The target was a putative restriction endonuclease domain-containing protein from Bacillales, possibly just one domain of it.

Target sequence: MRTPDESKRYTYKDWLDWEGRWELIYGKAYNLTPAPSSEHQFIAGELFHRLKLFFGNKDCHVMISPFDVYLSENNDFENPDHVVQSDISVISNKNQIVKKGSYGAPSLVVEVLSRSTALKDYNEKFNIYQQFGVNEYWIVDPTNKICHVHGLLYPLEHRIHHIAM

Its site combined a helix carrying L47, R50 and F54, strands carrying W138, C147 and V149, and a helical stretch near the C-terminus. The binder was a 74-residue minibinder.

Starting design: MRRNYVLAISKDDLLRVLADPEASVTATLIDEDGNERTVRVTASFAEADDDDPNWILIRGPGGQVFGLRVEPVR

Structure prediction before any mutation:
């Protein structure tokens, strides 16, 4: 299969065979092909530059897209549950950085909204980042010139226990 | 007891505090119930403090806290 059908559920092995750029989130395929606007690139580039300067002399690594993040509930990164990308990732544990991207969640994720991704950024990606222990999720809305900083205080194991009470 | 929150800060103010450790700006903190508070935001590095409600970001190796520090305005 070369191009996934949005109505179907897939695995990582399926993801490996796809043409183009795709995310895999809870078994659904999300296309990354729409090119970003010049405004999106400017904002993401400015944020990356400032974050790189802010963290660049520390043991945190600032990454810019394209950069795959592999997420697994049981730490099996040969068969991850999800493959995601963000505009910017800050990774404070260098052991997560492998040739292919990151094995495990970054400490900070930044998304600059686009028309095609806004719903996913607020729904699916918010949930997955909270589930896998991202500390901070920043959503930058270029149309309103506002950044929403979300503190994601409950890592996966704590969140599941609190919900299950 | 840590909770989700939203810090609504202008893009220009965010970029300013990230560029200058002496800069601070005001922003709106929105809790899970939708209550809004005015807060002062700086970007800094500090030792982690389990009880410090004023930090909001990344734990580095050795317990350092990187990123935005959020303090109530009087």
């Amino acid at each position: 299969m070369r191009t996934p059908d949005e109505s179907k559920r897939y695995t990582y092995k399926d993801w490996l065979d796809w043409e183009g750029r795709w995310e895999l989130i809870y078994g659904k395929a999300y296309n990354l092909t729409p090119a970003p606007s010049s405004e999106h690139q400017f904002i993401a580039g400015e944020l990356f530059h400032r974050l790189k300067l802010f963290f660049g002399n520390k043991d945190c690594h600032v990454m810019i897209s394209p950069f795959d993040v592999y997420l697994s509930e049981n730490n099996d990164f040969e068969n991850p549950d999800h493959v995601v990308q963000s505009d910017i990732s800050v990774i404070s544990n260098k052991n997560q950085i492998v040739k292919k991207g990151s094995y495990g969640a970054p400490s900070l994720v930044v998304e600059v909204l686009s028309r095609s991704t806004a719903l996913k950024d607020y729904n699916e990606k918010f949930n997955i980042y909270q589930q896998f222990g991202v500390n901070e999720y920043w959503i930058v809305d270029p149309t309103n010139k506002i950044c929403h900083v979300h503190g994601l205080l409950y890592p996966l194991e704590h969140r599941i226990h609190h919900i299950a009470m | 007891m840590r909770r989700n929150y939203v810090l609504a800060i202008s893009k220009d103010d965010l970029l300013r505090v990230l560029a200058d450790p002496e800069a601070s700006v005001t922003a709106t903190l929105i809790d899970e119930d939708g209550n809004e508070r005015t807060v002062r935001v700086t970007a800094s590095f500090a030792e982690a403090d389990d009880d410090d409600p004023n930090w909001i970001l990344i734990r580095g190796p050795g317990g350092q806290v990187f990123g935005l520090r959020v303090e109530p305005v009087r």

All structures and outcomes here were computed, and no affinity was measured. Each variant was made from the incumbent, the best design so far, and compared with it.

## Variant 1: R3K, L18N, R59I

The binder was altered by R3K, L18N and R59I, and its predicted grip loosened greatly. Binder R3 had rested against target Y154, helix residue L18 against target R50, L51 and W138, and the R59 backbone had hydrogen-bonded to target S92. The variant could not be placed reliably. Polar asparagine in leucine's greasy surroundings was a plausible cause, though no mutation was isolated.

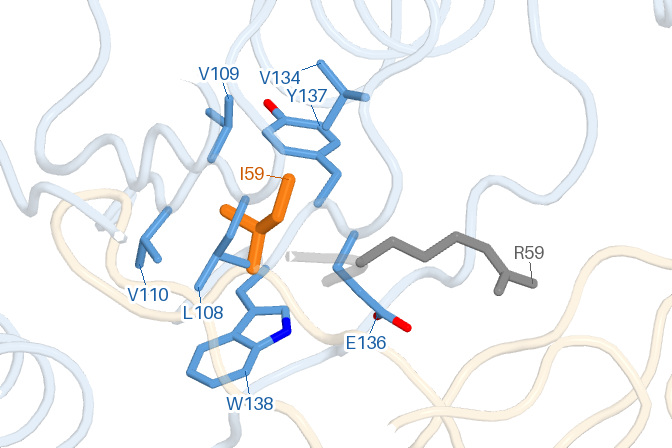
R59I laid onto the earlier pose near target L108, E136 and W138, with the old side chain gray, the new one orange and target residues blue. Here and below, any dashes link polar atoms that lie close in one sampled model; some don't hold up in repeat predictions, and the text doesn't count them.

## Variant 2: L57A

With L57A, the modelled hold stayed about the same. This strand leucine had only grazed target N135 and E136, and the alanine made a backbone hydrogen bond to E136. The larger side chain seemed dispensable, but the mutation was not kept.

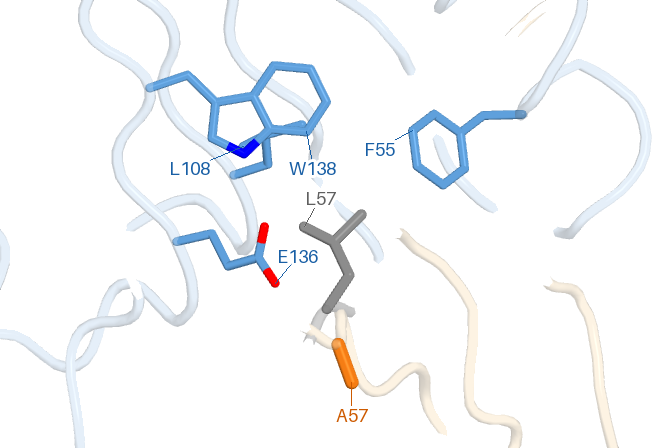
L57A with target F55, L108, E136 and W138.

## Variant 3: L7N

The L7N variant was predicted to bind worse. L7, in the binder's first strand, had paired backbones with target V149 and leaned on its side chain. No dependable pose emerged. Asparagine can make the same backbone bond, so its polarity or weaker preference for strands may have been responsible.

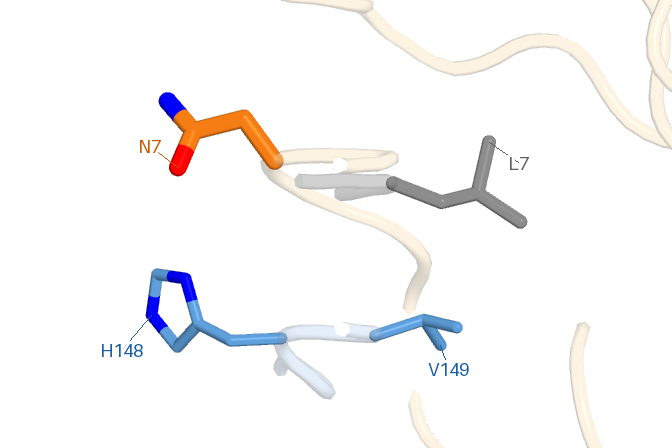
L7N with target H148 and V149.

## Variant 4: L18A

L18A was computed to be unfavorable, and left the binder's placement uncertain. Alanine suits a helix, but its methyl group probably could not fill the space leucine had occupied among target R50, L51 and W138.

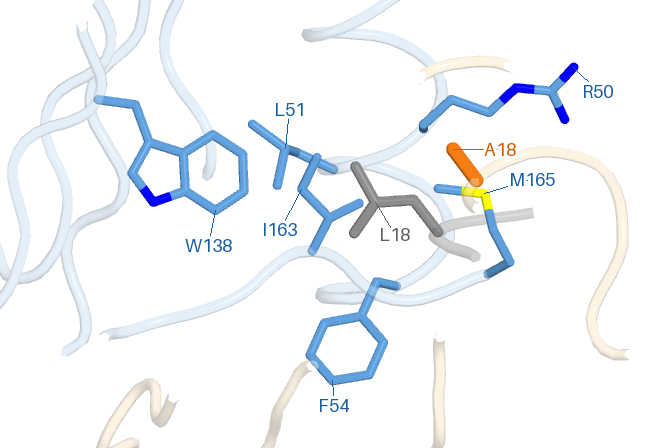
L18A with target R50, L51, F54 and W138.

## Variant 5: L18K

After L18K, the binder was predicted to hold on far more loosely than the incumbent, again without a credible pose. Lysine would bring a positive charge beside target R50 and against nonpolar L51 and W138. Together with the alanine and asparagine variants, this suggested that position 18 needed both bulk and hydrophobicity.

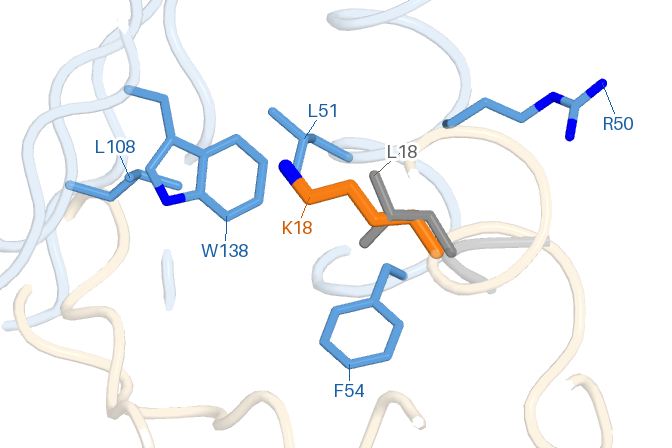
L18K laid onto the earlier pose, with target R50, L51 and W138.

## Variant 6: L14Q

Relative to the incumbent, L14Q made a far poorer predicted binder. L14, a helical turn from L18, had covered target W138 and C147. The new arrangement was unresolved, but burying an amide there would likely cost hydrogen bonds to water that this surface could not replace.

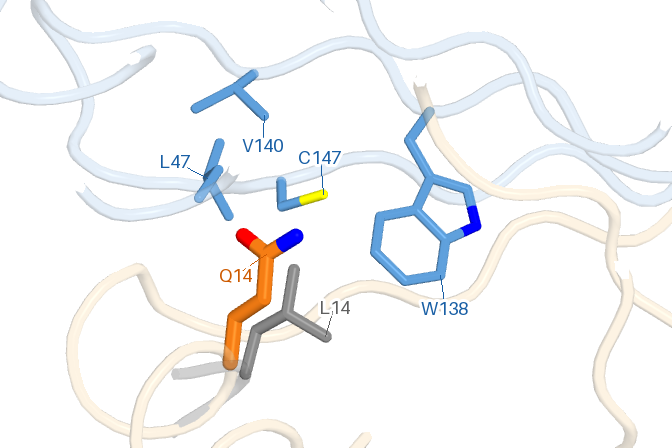
L14Q laid onto the earlier pose, with target L47, W138 and C147.

## Variant 7: M1Y, R2N, I9Y

The binder received M1Y, R2N and I9Y, and its computed grip loosened. In its N-terminal loop, M1 had brushed target Y154 and R2 had touched target L153. Strand residue I9 had met target C147 through both backbone pairing and packing. Tyrosine may have crowded that junction, but with no trustworthy pose and several mutations, the cause remained open.

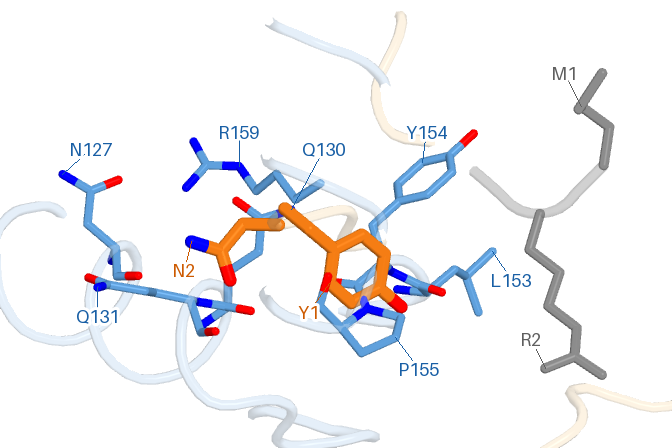
R2N and M1Y laid onto the earlier pose, with target L153, Y154 and P155.

## Variant 8: L68V

With L68V, the predicted hold weakened. L68 had reached from the binder's last strand to target W138, and the variant gave no reliable pose. Valine is nonpolar and suits strands, so its shorter reach was the likelier problem.

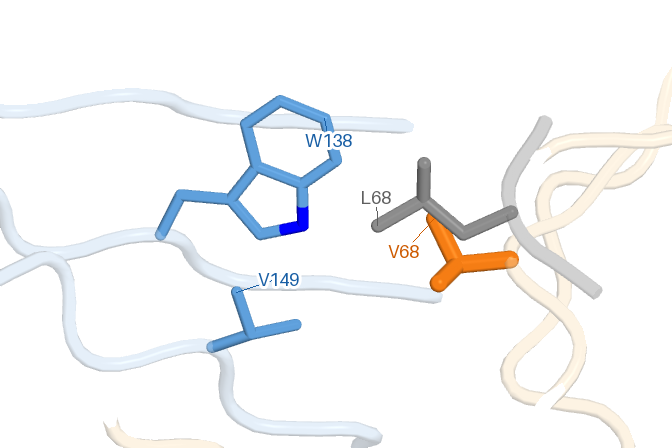
L68V with target W138 and V149.

## Variant 9: K11L

The K11L variant was predicted to bind far better. At the start of the binder's helix, lysine had lain against target I43 and made a backbone hydrogen bond with target K145. Leucine kept both and added packing with target L47, V140 and K145. The pose shifted, and binder R2 left target L153. Leucine probably filled this largely hydrophobic corner better, while removing a like charge near K145. This variant became the incumbent.

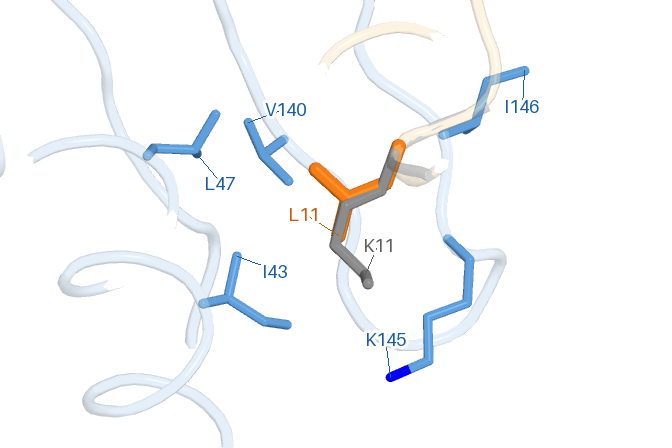
K11L with target I43, L47, V140 and K145.

## Variant 10: F66Y

F66Y had essentially no predicted effect. In the binder's last strand, phenylalanine had contacted target F55, K58 and C60. Tyrosine kept F55 and K58, lost C60 and hydrogen-bonded to the K58 backbone, while the backbone of binder L57 bonded to target N135. These exchanges apparently balanced, and the incumbent stayed.

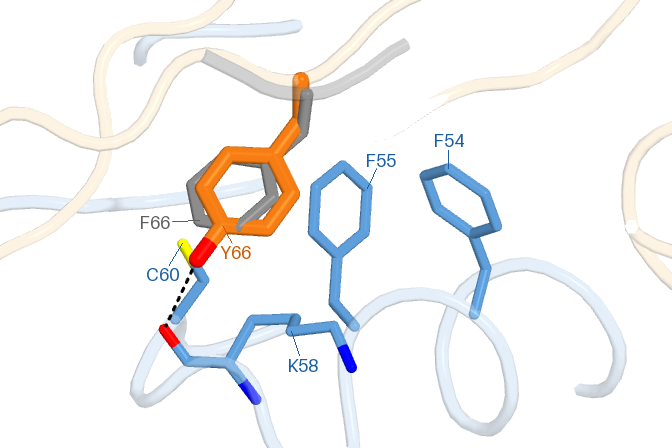
F66Y with target F54, F55, K58 and C60.

## Variant 11: N4R, Y5F, R59P

After N4R, Y5F and R59P, the binder was expected to hold about as tightly as the incumbent. Binder loop residue 4 went from skimming target G151, L152 and L153 to having no lasting contact, and the ring at position 5 moved from target G151 to I160. P59 lacked the earlier backbone bond to target S92. In the shifted pose, binder L57 gained target L108 and binder F66 gained target F54, perhaps compensating. The mutations were not kept.

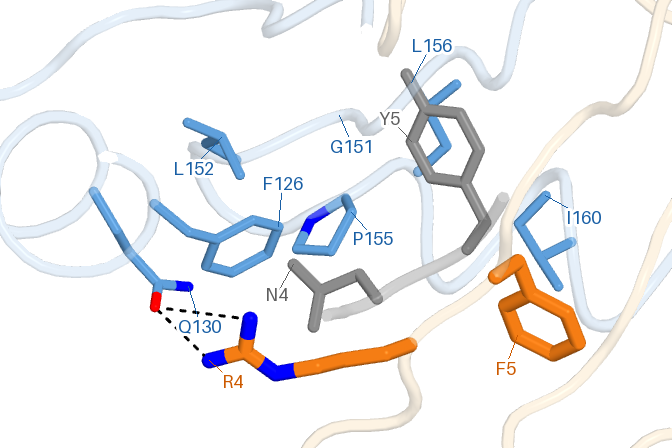
Y5F and N4R with target G151, L152 and I160.

## Variant 12: W55P, I56F, R59P

Relative to the incumbent, W55P, I56F and R59P made a better predicted binder. Binder loop residue W55 had hardly reached target R159, whereas proline nestled against target I160 and I163. I56 had contacted target E136, and phenylalanine extended this to V149 and G151. P59 retained the backbone bond to target S92 and added packing with N135. Binder R3 also gained a salt bridge to target E157.

Broader nonpolar coverage and a stiffer loop could explain the gain, though no single mutation could be credited. All three were carried forward.

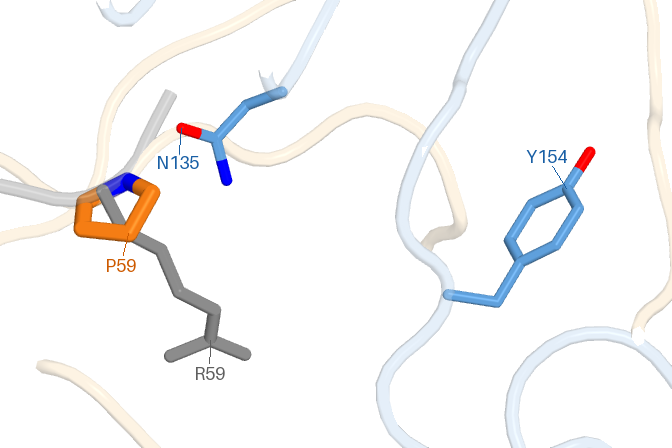
R59P with target N135 and Y154.

## Variant 13: A8I, S10E, F66V

The binder was changed by A8I, S10E and F66V, and its modelled grip slackened. In its first strand, I8 made firmer contact with target H148 than alanine had, while E10, like serine, only skirted target K145 and I146. V66 still met target F54 and F55 and added K58. These local contacts did not explain the decline. Elsewhere, binder R3 lost its salt bridge to target E157 and binder Y5 left target I160, which may have mattered more.

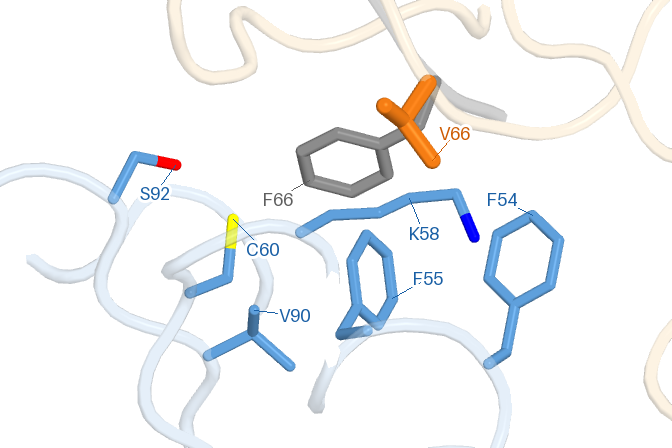
F66V with target F54, F55 and K58.

## Variant 14: M1I, A8V, I58S

With M1I, A8V and I58S, the predicted hold loosened. Binder I1 grazed target P155, where methionine had made no steady contact, and V8 settled against target H148. Strand residue I58 had spanned target S107, L108, N135 and E136, but serine merely brushed N135. That lost packing was a likely contributor, though not isolated. The salt bridge from binder R3 and the contact of binder L18 with target F54 also disappeared.

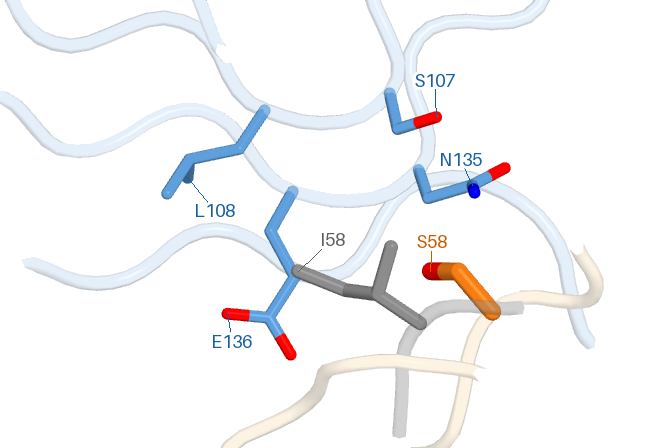
I58S with target S107, L108, N135 and E136.

## Variant 15: S44P

The S44P variant was computed to bind worse. Proline sat more closely against target F54 than serine had, but binder L18 lost F54 and binder F45 lost both F54 and F55. Proline lacks a backbone NH and restricts strand geometry, so it may have displaced more useful neighbors.

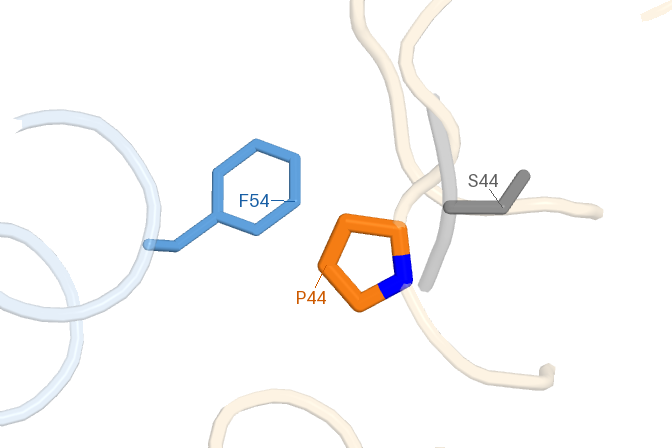
S44P with target F54.

## Variant 16: L7V, L15G, R37F

L7V, L15G and R37F together were predicted to be unfavorable. Binder V7 preserved the backbone pairing with target V149. Helix residue L15 had covered target E46, L47 and R50, whereas glycine scarcely reached R50, and binder L18 and A19 lost R50 too. Strand residue R37 had touched target A164 and bonded to its backbone, while phenylalanine met I160 instead. Glycine plausibly removed packing and weakened the helix, but its share could not be separated.

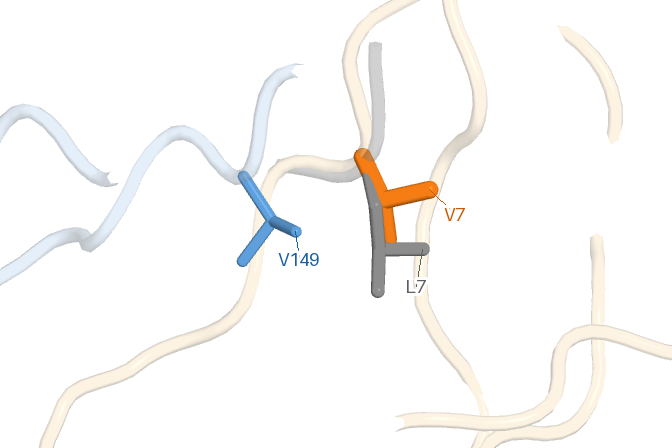
L7V with target V149.

## What the predictions favored

The best design was variant 12, which carried K11L, W55P, I56F and R59P and was predicted to bind far better than the start, with a confidently modelled interface.

Final design: MRRNYVLAISLDDLLRVLADPEASVTATLIDEDGNERTVRVTASFAEADDDDPNPFLIPGPGGQVFGLRVEPVR

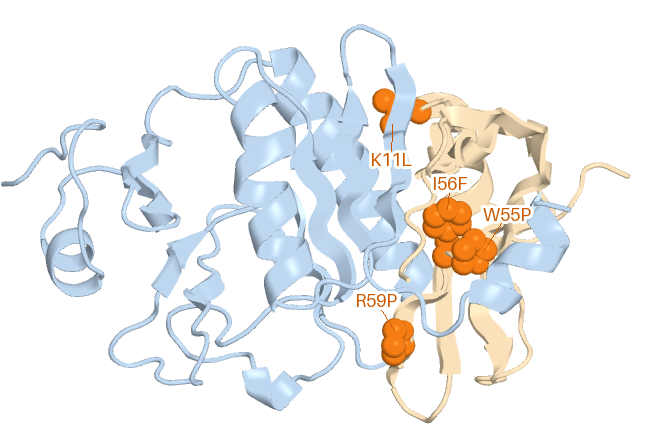
The final complex, with the target pale blue, the binder pale orange and side chains that differ from the start as orange spheres.

The predictions favored backbone pairing from binder L7, I9 and L11 to target V149, C147 and K145, next to a hydrophobic helix face. Binder positions 11, 14, 15 and 18 were best served by leucine-sized nonpolar side chains, covering target I43, L47, R50, L51, W138 and V140. Single mutations supported this at 11, 14 and 18, as well as leucine's reach from position 68 to target W138.

Around that core, the preferred design placed binder F45 and F66 against target F54 and F55, P55 against target I160 and I163, F56 against target V149, and I58 against target L108. The evidence for these came largely from contacts and combined mutations. Binder position 57 tolerated alanine and 66 tolerated tyrosine, in the designs where they were tried.

The predictions disfavored polar or charged residues at binder positions 11, 14 and 18, asparagine at 7, shorter side chains at 18 and 68, and proline at 44. More tentatively, they argued against stripping the side chain from 15 or 58, or gaining a local contact at the expense of established packing.